Client: The target is GbsR, a MarR-family DNA-binding transcriptional regulator from Streptosporangiales, possibly just one domain of it. Its sequence is: MTEQERLLEWVERVAMYLARDGVPPIAGRVLGWLMVCDPPEQSAGQISAAIGASRASLTSNLRLLSGMGFLTWRTRPGERTVYYRMADDAWAVVVRRQVAGITSFLDITQEGLDLVGPDDGRAARIRQAHATFEWMAKIFDHAPPPSA

My starting minibinder has 94 residues: SAEAFFENFDDDEAFEKVLDLDLDDEEDQEKLRAFFRRLASRKGPGAEDAYEGLRRLLQALYRRLREAPGDPEEGFRLFQQFRRLMRLMMEVFQ

The predicted pose of the binder on its target:
């Protein structure tokens, strides 16, 4: 089995791992490929050829990943082609976004408690969820920012 | 045993050793569970010491994520460790 075939098998494993969290398979394959590709900057055409994805499907996934902070991109002087690479802090950004999601849901459960009132029987289910997320949020309360 | 792995470390040393564990490895996962059981069994009012230990662990993880720029494979490995750490913490502290 060739080195490229081994790398692409690993890329598929990365995509399947990320799919557990709802990452689209094409986006997961893009991330996996950009972790191991040589050169580390790739055009959409190079990515398309490597992972077997259409240019059309890549456009939306590259835009999504760039907007989330996983990728950076540039053009070279005198060229119109856009080249993509992994952001240096991509995985720290991912962790920070997951932590932010925990604290956002804490606000939602607090609002739910306010709506039903403390003596309502429905409050017990909301209170348990709120306590769980409060516990999780305390873990991240003073974590340093990934980019600092 | 998993408990024996931590016998010769103070808490700060133990936190650093936890970050070196391969959390895809079942034996290393058991070491991490033993570490959290040790934290959860701490004297005092209970959870505050465990929360402080978990904060230190997450801070060390963030530091390692920041200190591995330009190495996305190591970054992905550390991200997988973060996910498994959260899962194992929920197993012990629930």
């Amino acid at each position: 089995m060739t080195e490229q075939e081994r790398l692409l098998e690993w890329v598929e494993r990365v995509a399947m791992y990320l799919a557990r969290d709802g990452v689209p398979p094409i986006a997961g394959r893009v991330l996996g490929w950009l972790m191991v590709c040589d050169p580390p900057e790739q055009s959409a055409g190079q990515i398309s050829a490597a992972i077997g994805a259409s240019r059309a499907s890549l456009t939306s996934n590259l835009r999504l990943l760039s907007g989330m902070g996983f990728l950076t991109w540039r053009t070279r002087p005198g060229e119109r082609t856009v080249y993509y690479r992994m952001a240096d802090d991509a995985w720290a950004v991912v962790v920070r976004r997951q932590v932010a999601g925990i604290t956002s849901f804490l606000d939602i459960t607090q609002e739910g408690l306010d709506l039903v009132g403390p003596d309502d029987g429905r409050a017990a289910r909301i209170r348990q969820a709120h306590a769980t997320f409060e516990w999780m949020a305390k873990i991240f309360d003073h974590a340093p920012p990934p980019s600092a | 045993s998993a408990e024996a792995f931590f016998e010769n470390f103070d808490d700060d040393e133990a936190f650093e050793k936890v970050l070196d564990l391969d959390l895809d490895d079942e034996e290393d996962q058991e070491k991490l569970r033993a570490f959290f059981r040790r934290l959860a069994s701490r004297k005092g009012p209970g959870a505050e010491d465990a929360y402080e230990g978990l904060r230190r662990l997450l801070q060390a993880l963030y530091r390692r994520l920041r200190e591995a720029p330009g190495d996305p494979e190591e970054g992905f490995r550390l991200f997988q460790q973060f996910r498994r750490l959260m899962r194992l913490m929920m197993e012990v502290f629930q």

Where does it sit?

Consultant: Its fourth and fifth helices lie against a largely helical, hydrophobic target surface that includes Y17, M35, W91, V95, W135 and F140. All structures and outcomes here are model predictions, so experiments might disagree. Each step edits the best design so far and is compared with it.

Client: Would you expect P72M to help this binder engage the target?

Consultant: No, predicted engagement seems unaffected, so proline stays. In helix 5, either residue rests against target M35 and M86 and hydrogen-bonds to W91 through its backbone.

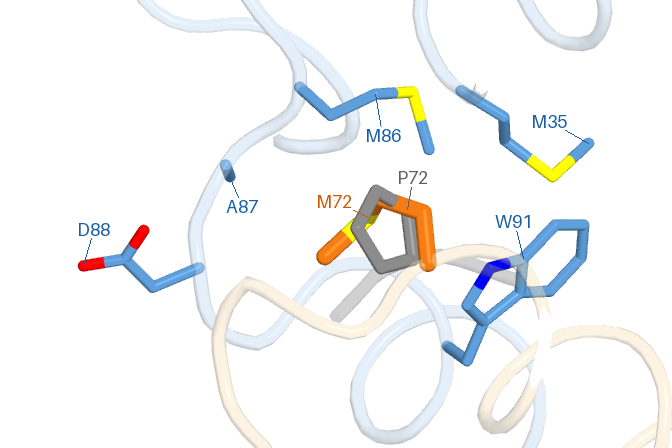
P72M beside target M35, M86 and W91, with the old side chain gray, the new orange and target residues blue. Each close-up shows one of several predicted models, with close polar atoms joined by dashes; the text follows the consensus of the predictions, so the two can differ.

Client: L65Y with M86A would impair recognition of the target. True?

Consultant: True, predicted recognition suffers, and both are dropped. Binder L65, in helix 4, touches target W91, A92 and V95, while binder M86 meets F140. The variant cannot be placed reliably; crowding by tyrosine or a gap left by alanine could be responsible.

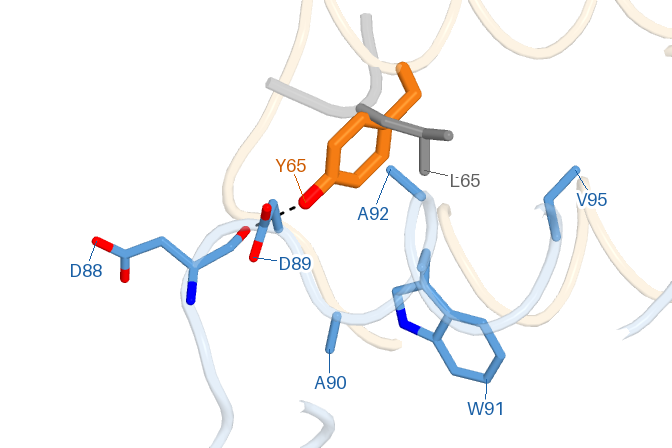
L65Y near target W91, A92 and V95.

Client: Is the G70V and F82L variant worse at binding than the best design so far?

Consultant: Yes, it is predicted to be worse, so we keep neither. Loop residue G70 grazes target D88, and F82 in helix 5 lies against V95 and F140. With no trustworthy placement, I cannot separate lost loop flexibility from lost aromatic packing.

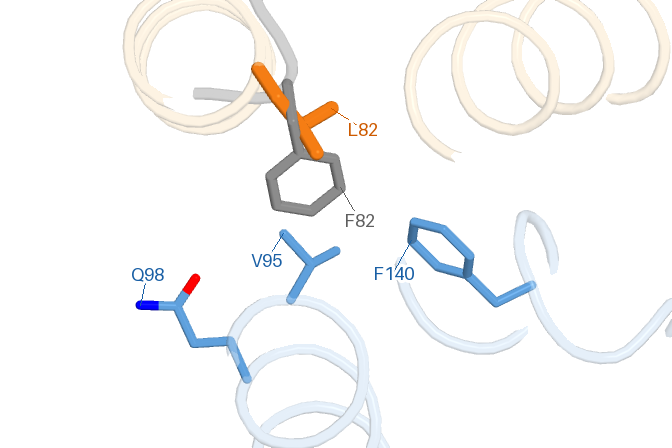
F82L near target V95, Q98 and F140.

Client: Would M90Y likely compromise the binder's hold?

Consultant: Unlikely; the predicted hold stays about the same, and methionine remains. Tyrosine keeps the contact with target W135 and also reaches T132, without evident benefit.

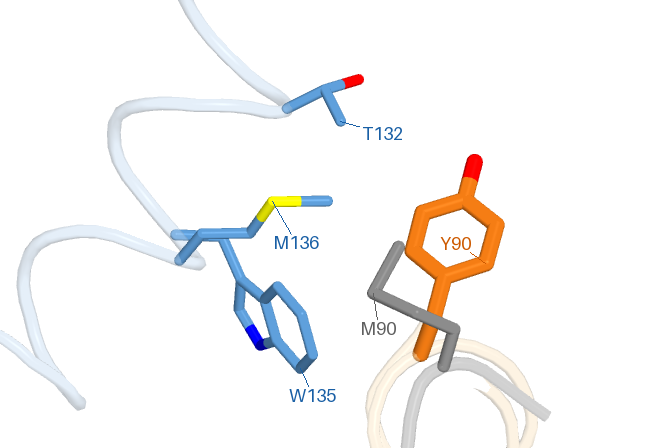
M90Y beside target T132, W135 and M136.

Client: Would you expect D24E with F82W to help engagement?

Consultant: Yes, the models say it should, and both carry forward. Tryptophan retains target V95 and F140, reaches V99 and hydrogen-bonds to Q98; binder M86 and M90 also pick up target M136. Loop position 24 makes no stable contact either way. The larger ring plausibly fills the site better, though its effect is not isolated.

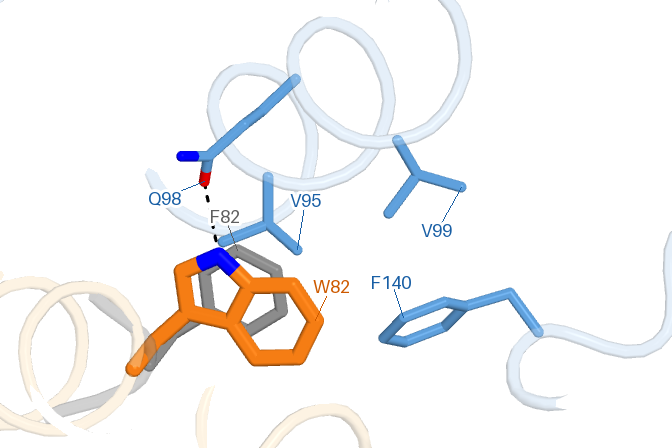
F82W among target V95, Q98, V99 and F140.

Client: L58F would impair recognition. True?

Consultant: Not true; predicted recognition improves, and we keep it. This helix 4 position touches target I139 and F140 before and after. The broader ring may cover them better, although binder M86 loses target M136.

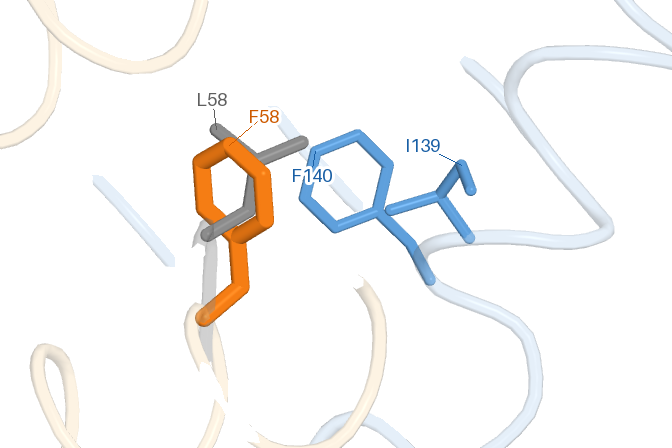
L58F against target I139 and F140.

Client: Is the Q59A and R84Q variant worse at binding?

Consultant: No, it is predicted to be better, and both edits stay. Alanine gives up a hydrogen bond to the target's H142 backbone, and Q84 only brushes Y17, which R84 does not steadily reach. Binder E24 now packs and hydrogen-bonds with Y17, while binder F79 leaves it. That rearrangement may help, but neither edit can take the credit alone.

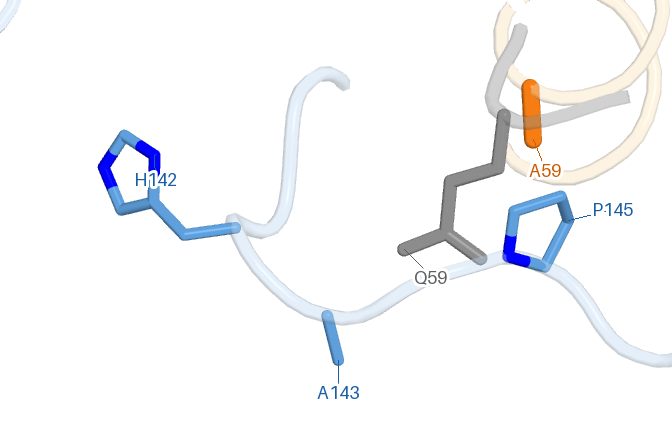
Q59A near target H142, A143 and P145.

Client: Would M86K likely compromise the hold?

Consultant: Unlikely; the predicted hold tightens, so lysine is adopted. It still lies against target F140, presumably using its hydrocarbon stem. In helix 4, the F58 backbone gains a hydrogen bond to target H142, A59 meets H142, and Y62 reaches A143. The benefit may therefore be indirect.

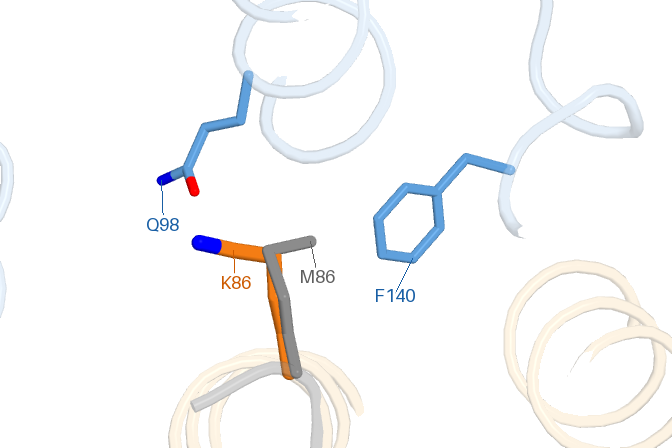
M86K beside target Q98 and F140.

Client: Would you expect Q81K with M90F to help?

Consultant: No, they should hinder engagement in the models, and both are discarded. Position 81 has no lasting contact either way. Phenylalanine keeps target M136 and adds T132, and binder E73 gains V36, but E24 loses its hold on target Y17, which may outweigh those additions.

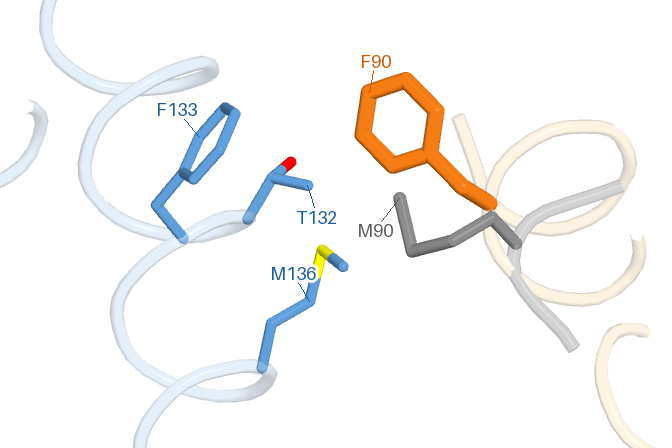
M90F near target T132, F133 and M136.

Client: F76D with F79Y would impair recognition. True?

Consultant: True, predicted recognition falls sharply, so neither stays. Binder F76 nestles among target V14, Y17, M35 and W91, while F79 covers W91, V94 and V95. The variant has no dependable pose. Putting a charge in that hydrophobic pocket is a likely cause.

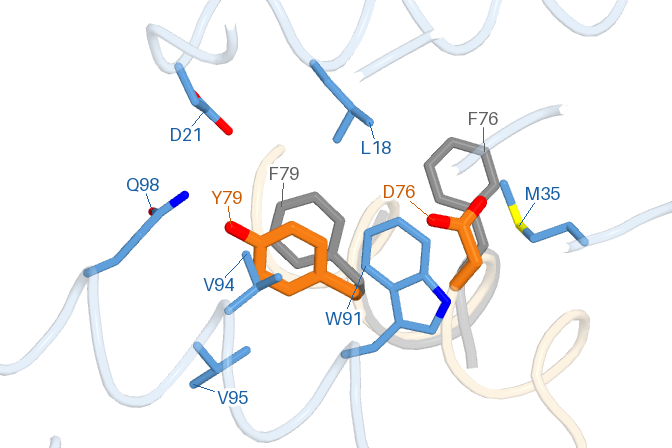
F79Y and F76D overlaid on the earlier design's pose, near target D21, M35, W91 and V94.

Client: Is F79Y alone worse at binding?

Consultant: No, the predictions are comparable, and phenylalanine stays. Tyrosine preserves the packing and adds hydrogen bonds to target D21 and Q98, perhaps merely replacing bonds to water. This points to F76D as the main problem in the previous step.

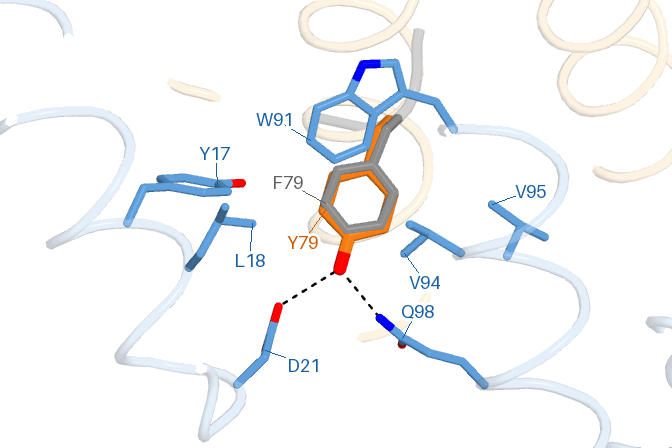
F79Y among target D21, W91, V94, V95 and Q98.

Client: Would W82L likely compromise the hold?

Consultant: Yes, the predicted hold weakens greatly, so tryptophan remains. It spans target V95, Q98 and F140, whereas leucine scarcely reaches V95. Binder F58 also loses I139 and its backbone bond to H142, suggesting that the large ring supports neighboring contacts.

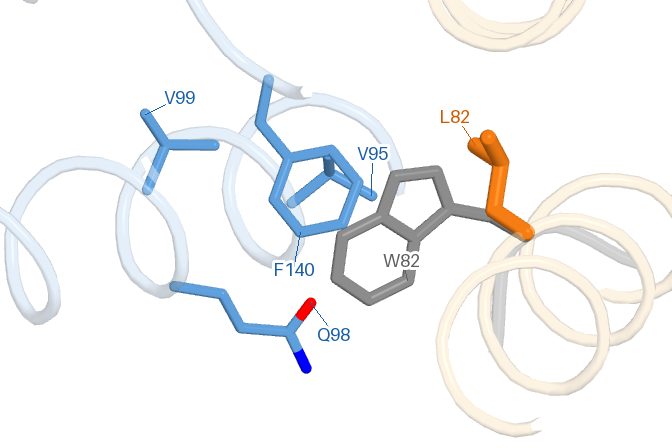
W82L near target V95, Q98, V99 and F140.

Client: Would you expect F76K with M90N to help?

Consultant: No, predicted engagement is far poorer, and both are dropped. Lysine replaces the ring in the target's V14, Y17, M35 and W91 pocket, and asparagine replaces the methionine touching M136. No convincing pose emerges, and either loss of hydrophobic character could contribute.

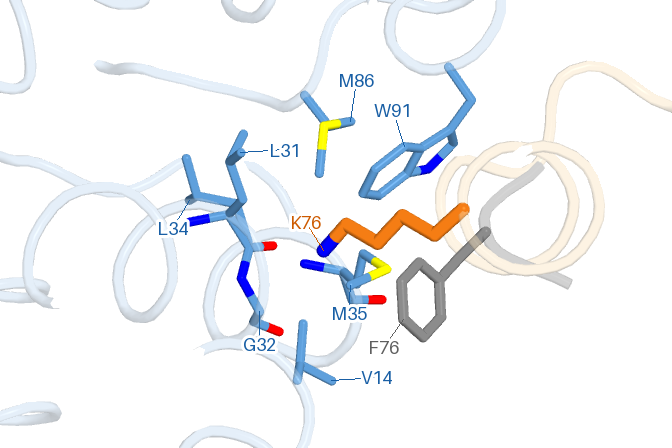
F76K overlaid on the earlier design's pose, near target V14, M35 and W91.

Client: A59T with F79I would impair recognition. True?

Consultant: True, severely according to the predictions, so we keep neither. Threonine adds a hydrogen bond while still touching target H142, but isoleucine retains only W91 and V94, losing V95. Binder L65 loses W91, and P72 loses target M86 and its W91 bond. A branched side chain may substitute poorly for the flat ring.

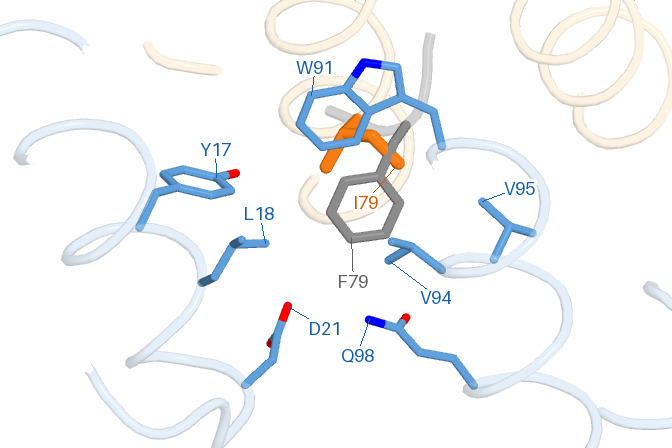
F79I near target W91, V94 and V95.

Client: Is the G75Y and M89L variant worse at binding?

Consultant: Yes, predicted to be far worse, and it is set aside. In helix 5, tyrosine presses on target W91, which glycine only skims, while leucine keeps methionine's contacts with W135 and I139. Binder E73 gains W10, but P72 loses target M86 and its W91 bond, and W82 loses F140. Tyrosine may wedge the helix away, though it is not tested alone.

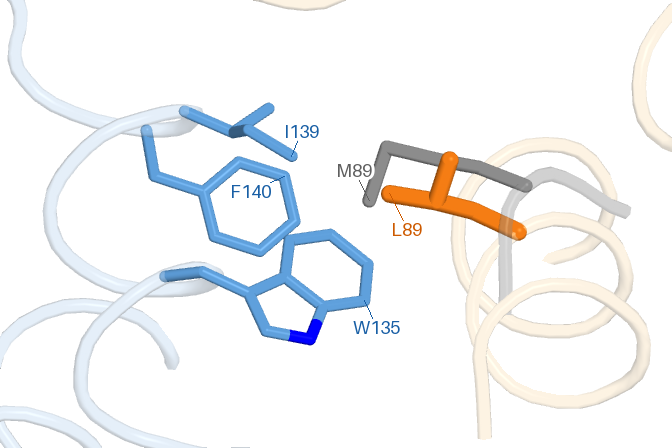
M89L beside target W135, I139 and F140.

Client: Would F76E likely compromise the hold?

Consultant: Yes, the predicted loss is large, so F76 stays. Glutamate merely grazes target W10, V14 and W91 instead of filling the pocket. Binder R66 gains A92 and F79 gains Y17, but E24 loses Y17 and R55 loses its salt bridge to D141. This single edit supports the idea that the pocket needs a hydrophobic occupant.

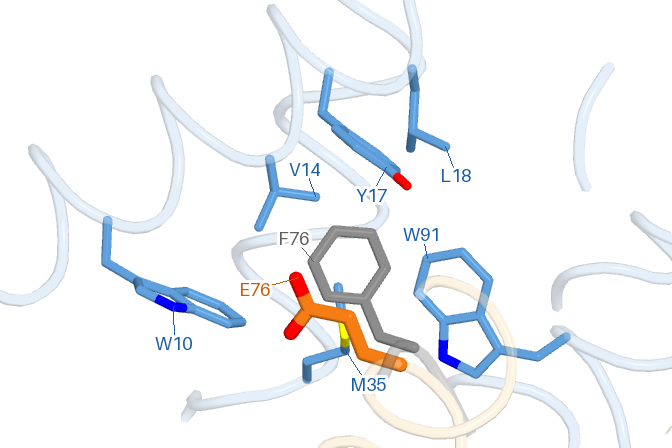
F76E near target W10, V14, Y17, M35 and W91.

Client: Would you expect Q80L to help?

Consultant: No, it is predicted to hinder engagement, and glutamine stays. Both residues touch target Y17, but with leucine, binder E24 and F76 stop packing against it. Glutamine may better suit this partly polar rim.

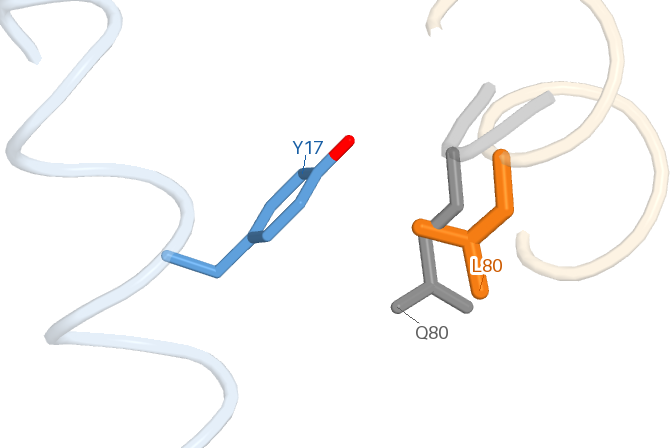
Q80L beside target Y17.

Client: E73L with F79T would impair recognition. True?

Consultant: True, predicted recognition is much worse, and both are discarded. Position 73 trades faint contacts with target M35 and V36 for packing on W10. Residue 79 keeps W91 and gains Y17, including a backbone hydrogen bond, but loses V94 and V95; binder E24 also loses Y17. Threonine is probably too small here, though E73L may contribute.

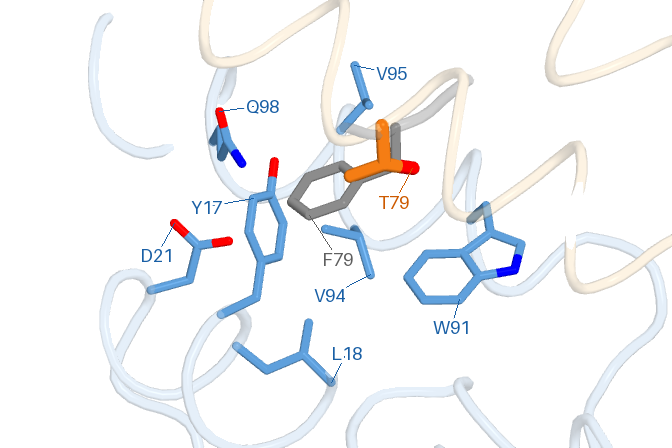
F79T near target Y17, W91, V94 and V95.

Client: Which design comes out best?

Consultant: The one carrying D24E, L58F, Q59A, F82W, R84Q and M86K. Its predicted binding is far better than the starting design's, with a confidently modelled interface: SAEAFFENFDDDEAFEKVLDLDLEDEEDQEKLRAFFRRLASRKGPGAEDAYEGLRRLFAALYRRLREAPGDPEEGFRLFQQWRQLKRLMMEVFQ

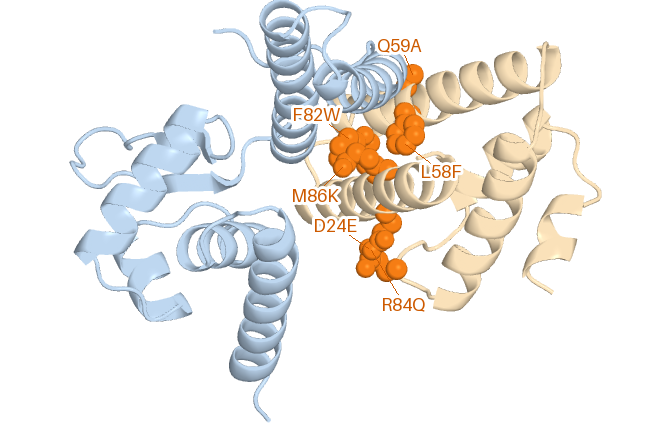
The final complex, with the target pale blue, the binder pale orange and side chains that differ from the start as orange spheres.

Client: What does this target want from a binder?

Consultant: The predictions favor aromatic residues along its hydrophobic surface: binder F76 in the target's V14, Y17, M35 and W91 pocket; phenylalanine or tyrosine at 79 over W91, V94 and V95; W82 against V95, Q98 and F140; and F58 against I139 and F140. Around these, they favor binder K86 beside target F140 and Q80 beside Y17, with E24 also bonding to Y17. Binder R55 and R83 form salt bridges to target D141 and D21, though neither is varied.

The predictions argue against charge at binder position 76, leucine at 80 or 82 and, less certainly because those edits are paired, small or branched residues at 79 and bulk at 65 or 75. Extra hydrogen bonds alone bring no assured gain; the favored designs keep the aromatic core filled and its neighboring contacts intact.